Tuning a nanobody against a FeoA-like domain

The surface this nanobody covers runs across a few short strands, the loops beside them and neighboring helices. It belongs to a ferrous iron transporter FeoA-like domain-containing protein from Methanomicrobia, and it mixes hydrophobic side chains with glycines and charged residues. All the structures and outcomes here come from computer models, and none has been checked in the lab.

The target sequence: MMLTDLNSNDRARVTAIVGGHGFRQQLALRGIADGCTVKIISCSRGPVIVEVKGSILALGRGMAQKIRVMRLNS

The starting nanobody: EVQLLESGGGLVQPGGSLRLSCAASGRTFSILYMAWFRQAPGKERELVSEIESSGITDYADSVKGRFTISRDNSKNTLYLQMNSLKPEDTAVYYCNAVRVVRRRVYHYWGQGTLVTVSS

The predicted pose of the binder on its target:
């Protein structure tokens, strides 16, 4: 599933990032890489707002649609 | 709160250029994201370009290579440089900003600026 498929307050693990090396490097500088955990703050139309490693980030929908995740909520 | 005012729209011939501006005022410190959307008559509003606080940008496929988004943080102003304009770019262009305060998310929209590309 993609990051854009999650709901508010969902926690998930990044399983893959679809894109070139530069794209993955840009996300890694912001703390987003394979294996990291994210929490969804807001997932309305527009950007996906996430918390990663204690920081809050706004991910454009185009970028968020390229981030494959596995939901961790139970 | 946050107010967004677009400007720079107008009438231009195909192949022409325009530069849109969006001045943000109010509590702009916590704006994490800004974007341009457009809405043509009878169509849904669509994302044109976006810029995140880190400076990362993205574009709709239909405008890649022709449009450039940028932001001047010292003036709290978002820009859209539109080159090689086509009649299908005719729309009202809207500025969007997203602000996050104490984990609450706020969306702000301008009133829009009309761009008409007509031969």
């Amino acid at each position: 599933m993609m990051l854009t498929d999650l709901n508010s307050n969902d926690r998930a693990r990044v399983t893959a990032i679809v894109g070139g090396h530069g794209f993955r490097q840009q996300l890694a500088l912001r703390g987003i890489a394979d294996g990291c955990t994210v929490k969804i703050i807001s997932c309305s139309r527009g950007p996906v707002i996430v918390e990663v490693k204690g920081s809050i980030l706004a991910l454009g929908r185009g970028m968020a649609q390229k981030i494959r995740v596995m939901r961790l909520n139970s | 709160e946050v107010q967004l005012l677009e400007s720079g729209g107008g009438l231009v011939q195909p192949g022409g250029s325009l530069r849109l501006s969006c001045a943000a005022s109010g509590r702009t410190f916590s704006i994490l994201y800004m974007a341009w959307f457009r809405q043509a008559p009878g169509k849904e509003r669509e994302l044109v370009s976006e810029i995140e606080s880190s400076g990362i940008t993205d574009y709709a496929d239909s405008v890649k290579g022709r449009f450039t988004i940028s932001r001047d943080n010292s003036k709290n102003t978002l820009y859209l440089q539109m080159n090689s304009l086509k009649p299908e770019d005719t729309a009202v262009y809207y500025c969007n900003a997203v602000r996050v305060v104490r984990r609450r998310v706020y969306h702000y929209w301008g009133q829009g600026t009309l761009v008409t590309v007509s031969s």

Residues are numbered sequentially along each chain, without an antibody numbering scheme. The binder starts with CDR1 against the target's P47 and A58, CDR2 around its R30, G60 and M63, and CDR3 over its I49 and I56. Each trial makes one or more swaps in the working design, the best so far, and is compared with it.

1. What is the expected effect of Y33F in CDR1? Binding is probably unchanged. The binder's Y33 rests on P47, in a target loop. Phenylalanine keeps that contact and also meets the target's A58 and G60, with no net benefit. The hydroxyl seems dispensable while the ring remains. The working design keeps Y33.

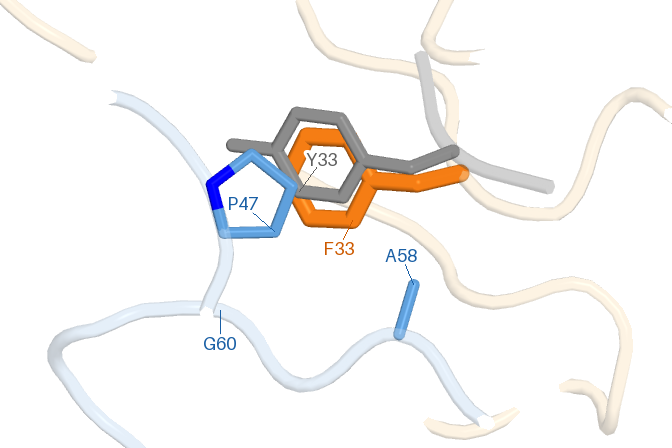
Y33F beside the target's P47, A58 and G60, with the old side chain gray, the new one orange and target residues blue. Throughout, dashed lines are the polar contacts of just the one model drawn; only those that persist from model to model count as bonds in the text.

2. Does the binder do better with E50W and E52K in CDR2, plus V105L in CDR3? No, it is predicted to bind worse, and the model cannot place it reliably. Before the swaps, the binder's E50 lies against the target's G60, E52 forms a salt bridge with the target's R30, and V105 touches its S42 and I49. Lysine facing arginine could repel, and tryptophan could crowd the loop, but the effects cannot be separated. None is kept.

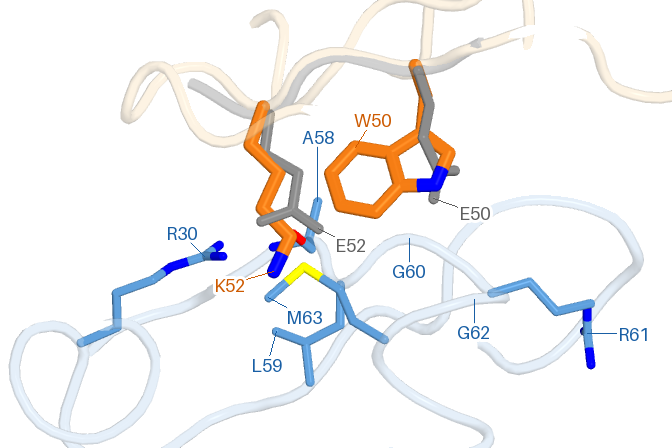
E52K and E50W laid onto the earlier design's pose, near the target's R30, G60 and M63.

3. Do L32K and Y33A, both in CDR1, make the binder less effective? Yes, predicted binding falls, and no dependable pose emerges. The original pair covers the target's A58 and P47. Adding a charge and removing a ring plausibly spoils that nonpolar contact, though either swap could be responsible. Both are dropped.

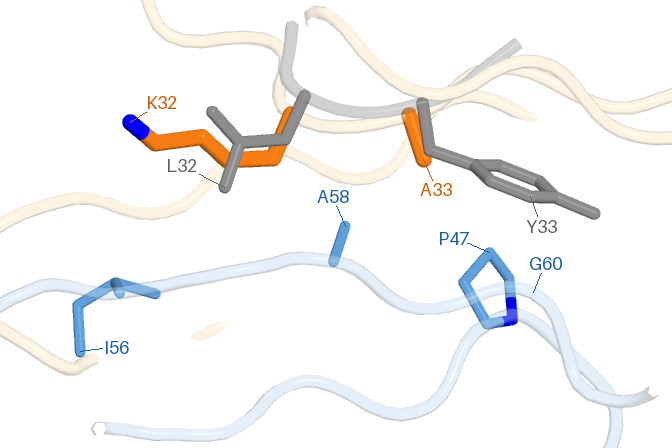
Y33A and L32K with the target's P47, I56, A58 and G60.

4. Would E52D in CDR2 disrupt binding? No, it enhances binding in the model. Glutamate pairs with the target's R30, touches L59 and hydrogen-bonds to the backbone of G60. The shorter aspartate keeps only the salt bridge, so the contacts alone do not explain the gain. D52 enters the working design.

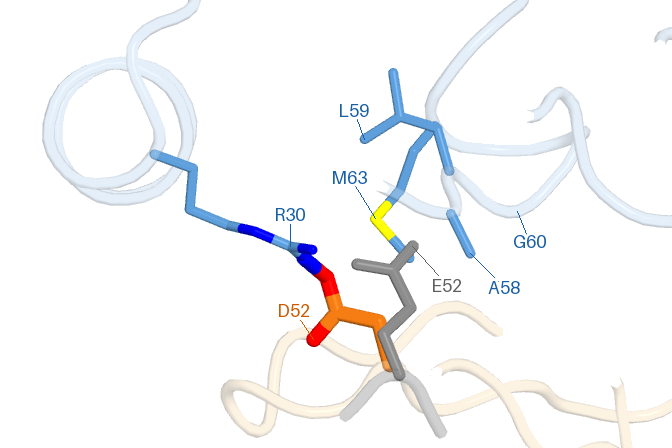
E52D with the target's R30, L59 and G60.

5. A quick check on D52Y with H107N: gain, loss or wash? A large predicted loss, with the binder's placement left uncertain. Tyrosine removes the CDR2 salt bridge to the target's R30, while H107 in CDR3 only grazes the target's S44, G46 and P47 to begin with. That makes position 52 the likelier cause in this setting. Neither swap stays.

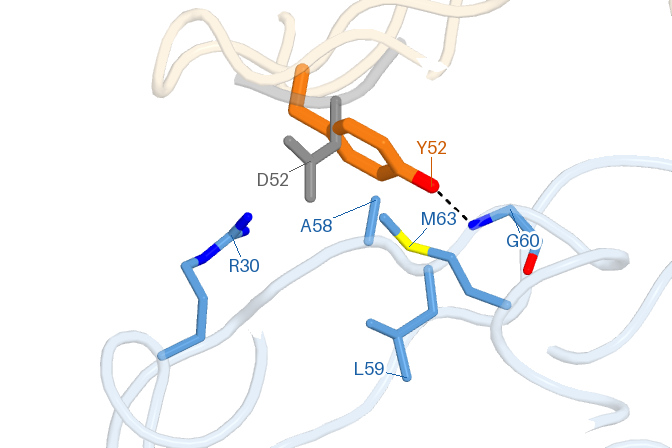
D52Y near the target's R30, G60 and M63.

6. Will L32V and D52Y let the binder engage the target more strongly? No, it is expected to bind far less strongly. The binder's L32, now resting on the target's strand residue I56, is shortened, and the salt bridge to R30 again goes. With no trustworthy pose, there are no new contacts to read. The working design stands.

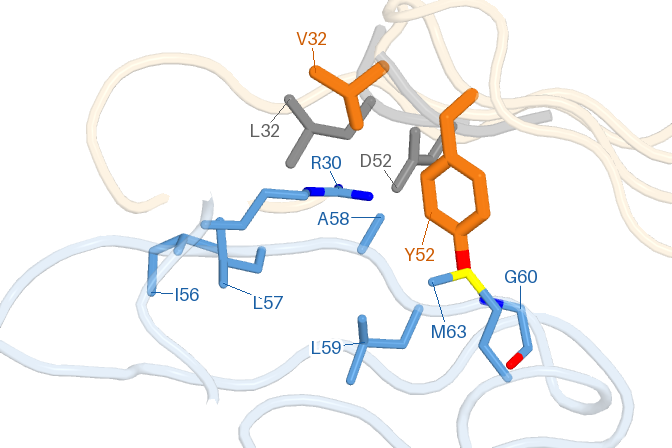
D52Y and L32V with the target's R30, I56, A58 and G60.

7. What should we expect from D52Y and I56F in CDR2, together with V100I in CDR3? Probably much weaker binding, and the model finds no convincing arrangement. The binder's I56 sits against the target's helical Q26, R30 and M63, and V100 against the target's I49 and I56. Both grow, but alongside the lost salt bridge neither can be judged. All are set aside.

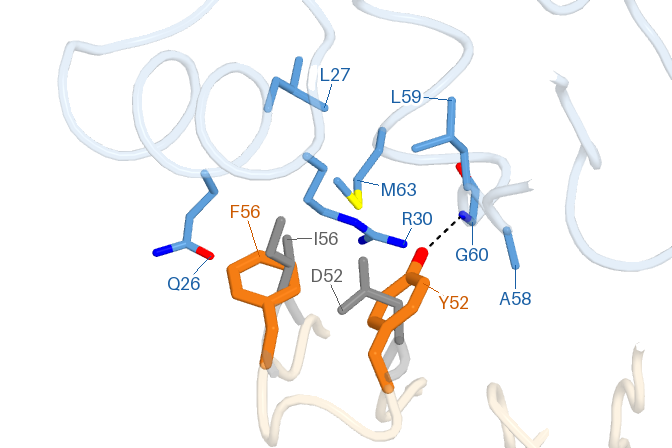
D52Y and I56F near the target's Q26, R30 and M63.

8. Does the binder hold the target better with D52Y and D58L in CDR2? No, predicted binding is worse, again without a reliable pose. The binder's D58 only brushes the target's G62 and M63, whereas D52 supplies the charge opposite R30. The shared tyrosine swap in these recent trials suggests that this working design depends on that charge. The pair is not kept.

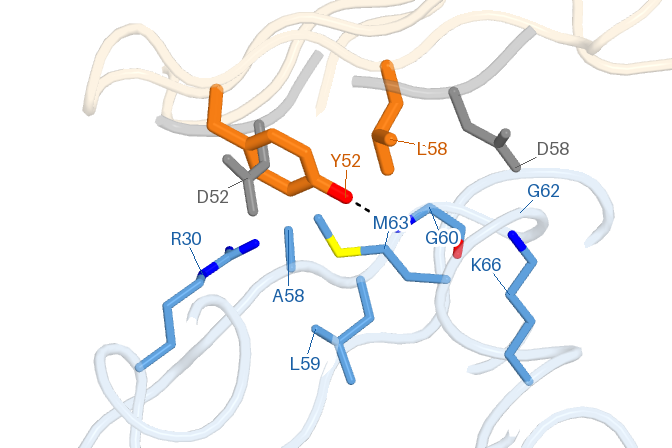
D52Y and D58L with the target's R30, G62, M63 and K66.

9. Do L32V, S54D and V100I, one in each CDR, make the binder less effective? No, it is predicted to be more effective, and its pose shifts. The binder's S54 hydrogen-bonds to the target's R30, and D54 turns that into a salt bridge alongside the one from D52. I100 trades the target's I49 for L57 while staying on its I56, and V32 withdraws from that I56 to skim A58. In the framework, the binder's F37 and L47 reach the target's R45 and R61. The binder's E50 gains a hydrogen bond to the R61 backbone, and its R103 moves away from the like-charged target K39. This trial cannot divide the credit, and all three swaps carry forward.

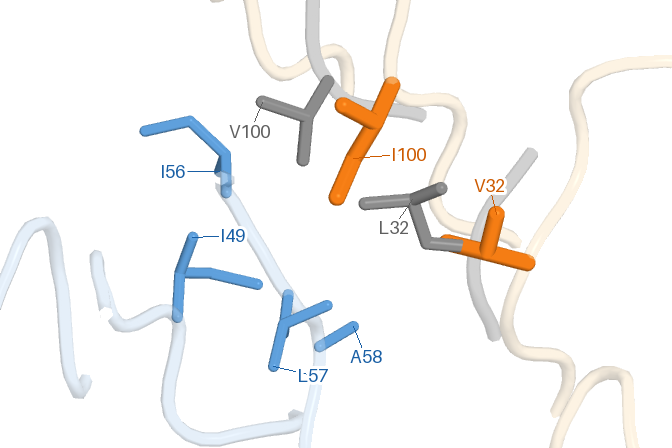
V100I and L32V with the target's I49, I56, L57 and A58.

10. Would going back to glutamate with D52E disrupt binding? No, modelled binding looks undisturbed. The salt bridge to the target's R30 survives, and the longer side chain adds a hydrogen bond to the G60 backbone and a contact with M63. Aspartate's earlier advantage seems to depend on its surroundings. With no clear gain, D52 stays.

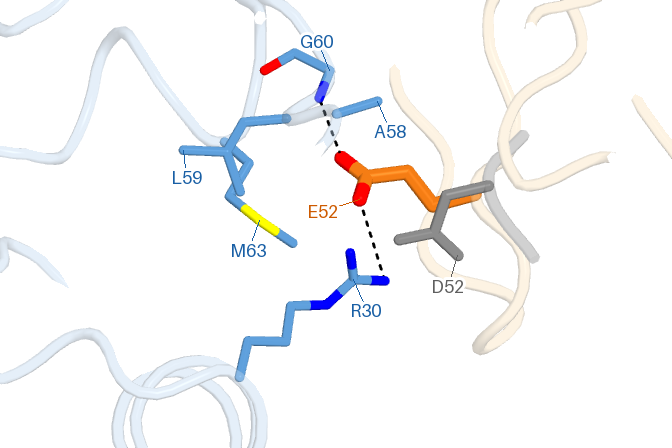
D52E with the target's R30, G60 and M63.

11. Is reversing the CDR3 swap with I100V a gain, a loss or a wash? A predicted loss. Isoleucine sits firmly on the target's I56 and L57, while valine only grazes its I49 and I56. The binder's V32 and V105 pick up contacts with the target's A58 and S42, but its R103 returns toward the target's K39. Isoleucine's extra carbon appears to help seat CDR3 on this hydrophobic strand, and I100 remains.

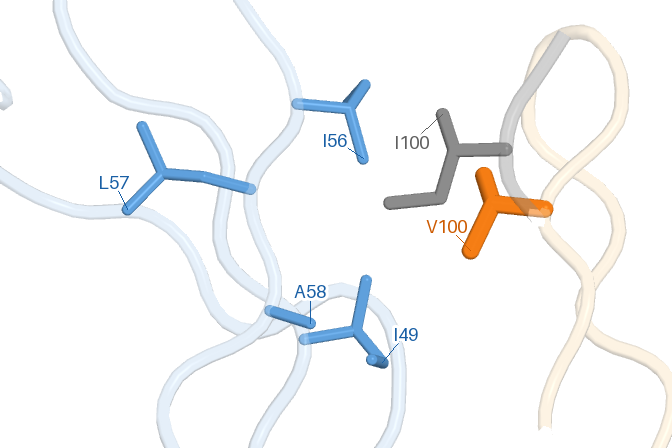
I100V against the target's I49, I56 and L57.

12. Will Y33M in CDR1 give a stronger grip on the target? No, the prediction is a far weaker one, with no settled pose. Tyrosine lies against the target's P47 and G60. A flat ring probably covers proline and glycine in a way that flexible methionine cannot, which fits the earlier tolerance of phenylalanine. Y33 stays.

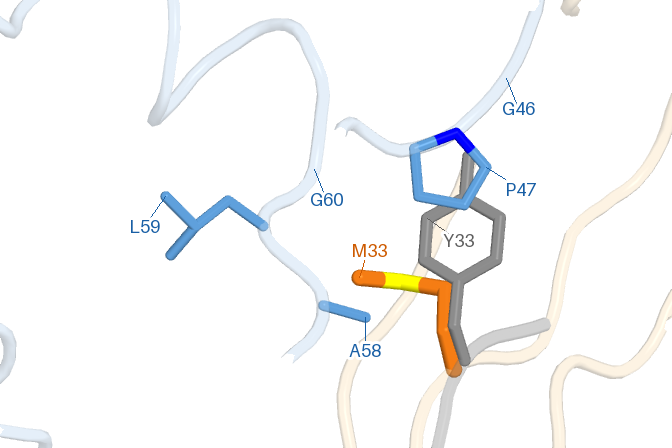
Y33M near the target's P47, A58 and G60.

13. What is the likely outcome of Y33W in CDR1 with V98M in CDR3? Predicted binding drops sharply, and the model cannot position the binder with confidence. Both original residues touch the target's P47, and both replacements are larger. Crowding is a reasonable guess, although neither swap is tested alone. Both are discarded.

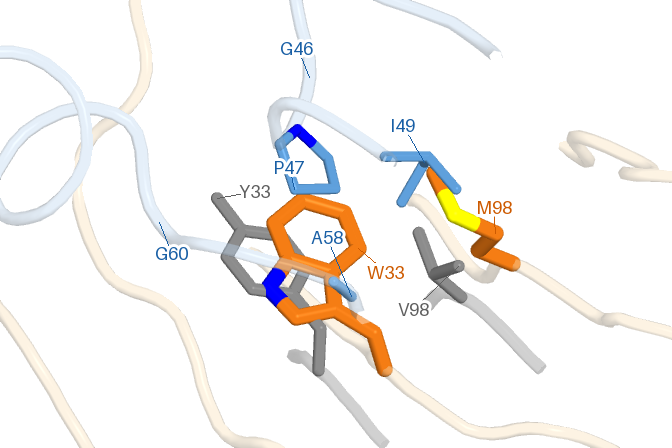
Y33W and V98M around the target's G46, P47 and I49.

14. Does the binder bind better with I56F alone? Yes, better in the model. This CDR2 position touches the target's Q26 and M63 both before and after the swap. Since the partners are the same, the inference is that a broad ring covers these helical side chains more fully. F56 joins the working design.

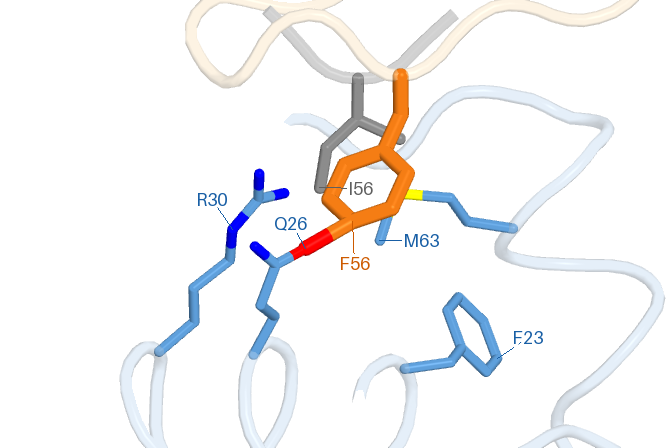
I56F with the target's F23, Q26, R30 and M63.

15. Does D58Q in CDR2 make the binder less effective? Yes, far less effective by prediction. Aspartate rests on the target's G62, and glutamine extends that contact to M63. The binder's framework R45 also comes close to the target's R45, pairing like charges. A polar amide may be a poor partner for methionine, but these contacts do not clearly account for so large a drop. D58 is retained.

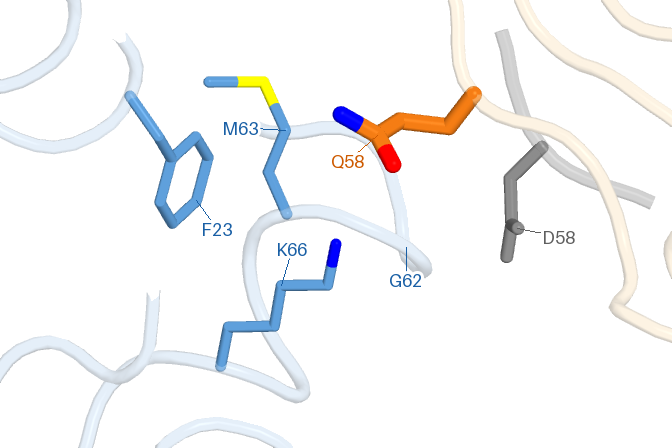
D58Q near the target's G62, M63 and K66.

16. Would E50P in CDR2 disrupt binding? Yes, it is predicted to disrupt it severely, leaving no credible pose. The binder's E50 lies on the target's G60 and hydrogen-bonds to the backbone of R61 and G62, at the start of a helix. Proline cannot reproduce those bonds and may distort the binder's own backbone too. E50 stays.

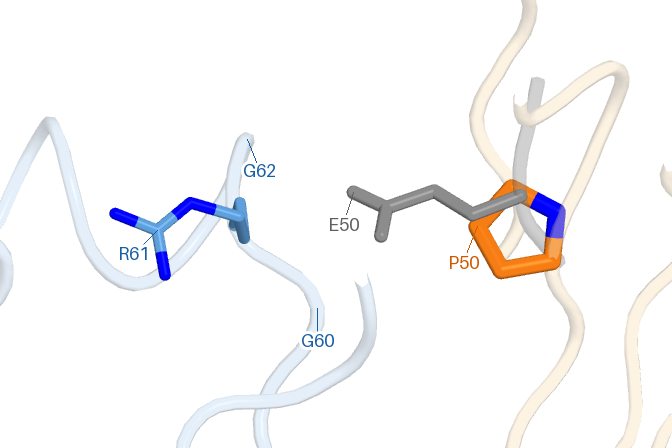
E50P beside the target's G60, R61 and G62.

17. Are D52Y and D58L, on the current working design, a gain, a loss or a wash? A predicted gain. Y52 gives up the salt bridge to the target's R30, but hydrogen-bonds to the G60 backbone and leans on M63. L58 covers the target's G62 and M63, where aspartate reaches only G62. The binder's E50 adds a bond to the M63 backbone, and its F56 reaches the target's F23. The gain comes even though the binder's F37 leaves the target's R45 and the two chains' R45 residues draw close. This same pair loses in trial 8. A plausible difference is that D54 now pairs with R30, freeing position 52, though the pose and other residues have changed too. Both swaps are kept.

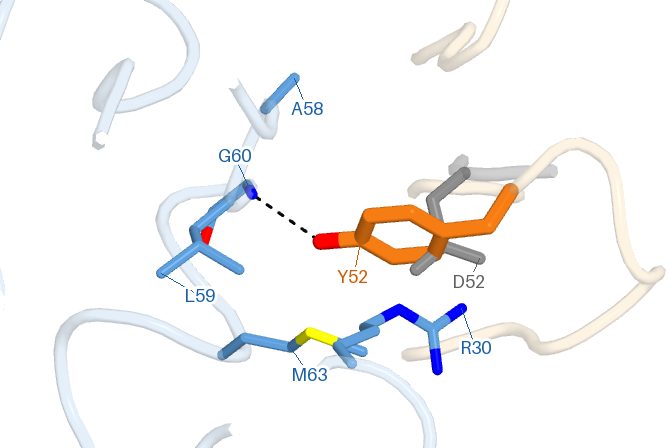
D52Y with the target's R30, G60 and M63.

That last working design is the best overall. It carries L32V, E52Y, S54D, I56F, D58L and V100I, has a confidently modelled interface, and is predicted to bind far better than the starting nanobody.

The final sequence: EVQLLESGGGLVQPGGSLRLSCAASGRTFSIVYMAWFRQAPGKERELVSEIYSDGFTLYADSVKGRFTISRDNSKNTLYLQMNSLKPEDTAVYYCNAVRIVRRRVYHYWGQGTLVTVSS

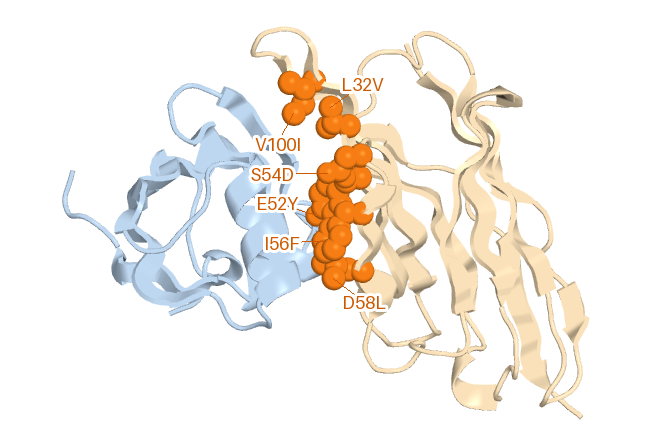
The whole final complex, with the target pale blue, the binder pale orange and side chains that differ from the start as orange spheres.

So what does this target want from a binder? The predictions favor an acidic partner for its R30, supplied by binder position 52 or 54. They also favor glutamate at binder position 50, bonding to the target's backbone from R61 to M63. Over the target's F23, Q26 and M63, phenylalanine at binder position 56 does better than isoleucine. With D54 and F56 present, Y52 and L58 together improve on two aspartates around the target's M63.

Elsewhere, the predictions favor close nonpolar contact: tyrosine or phenylalanine at binder position 33 over the target's P47 and G60, and isoleucine at binder position 100 on the target's I56 and L57. They argue against leaving R30 without an acidic partner, and against methionine at binder position 33, proline at 50, glutamine at 58 and, in the shifted pose, valine at 100. Enlarging binder positions 33 and 98 together also fares poorly.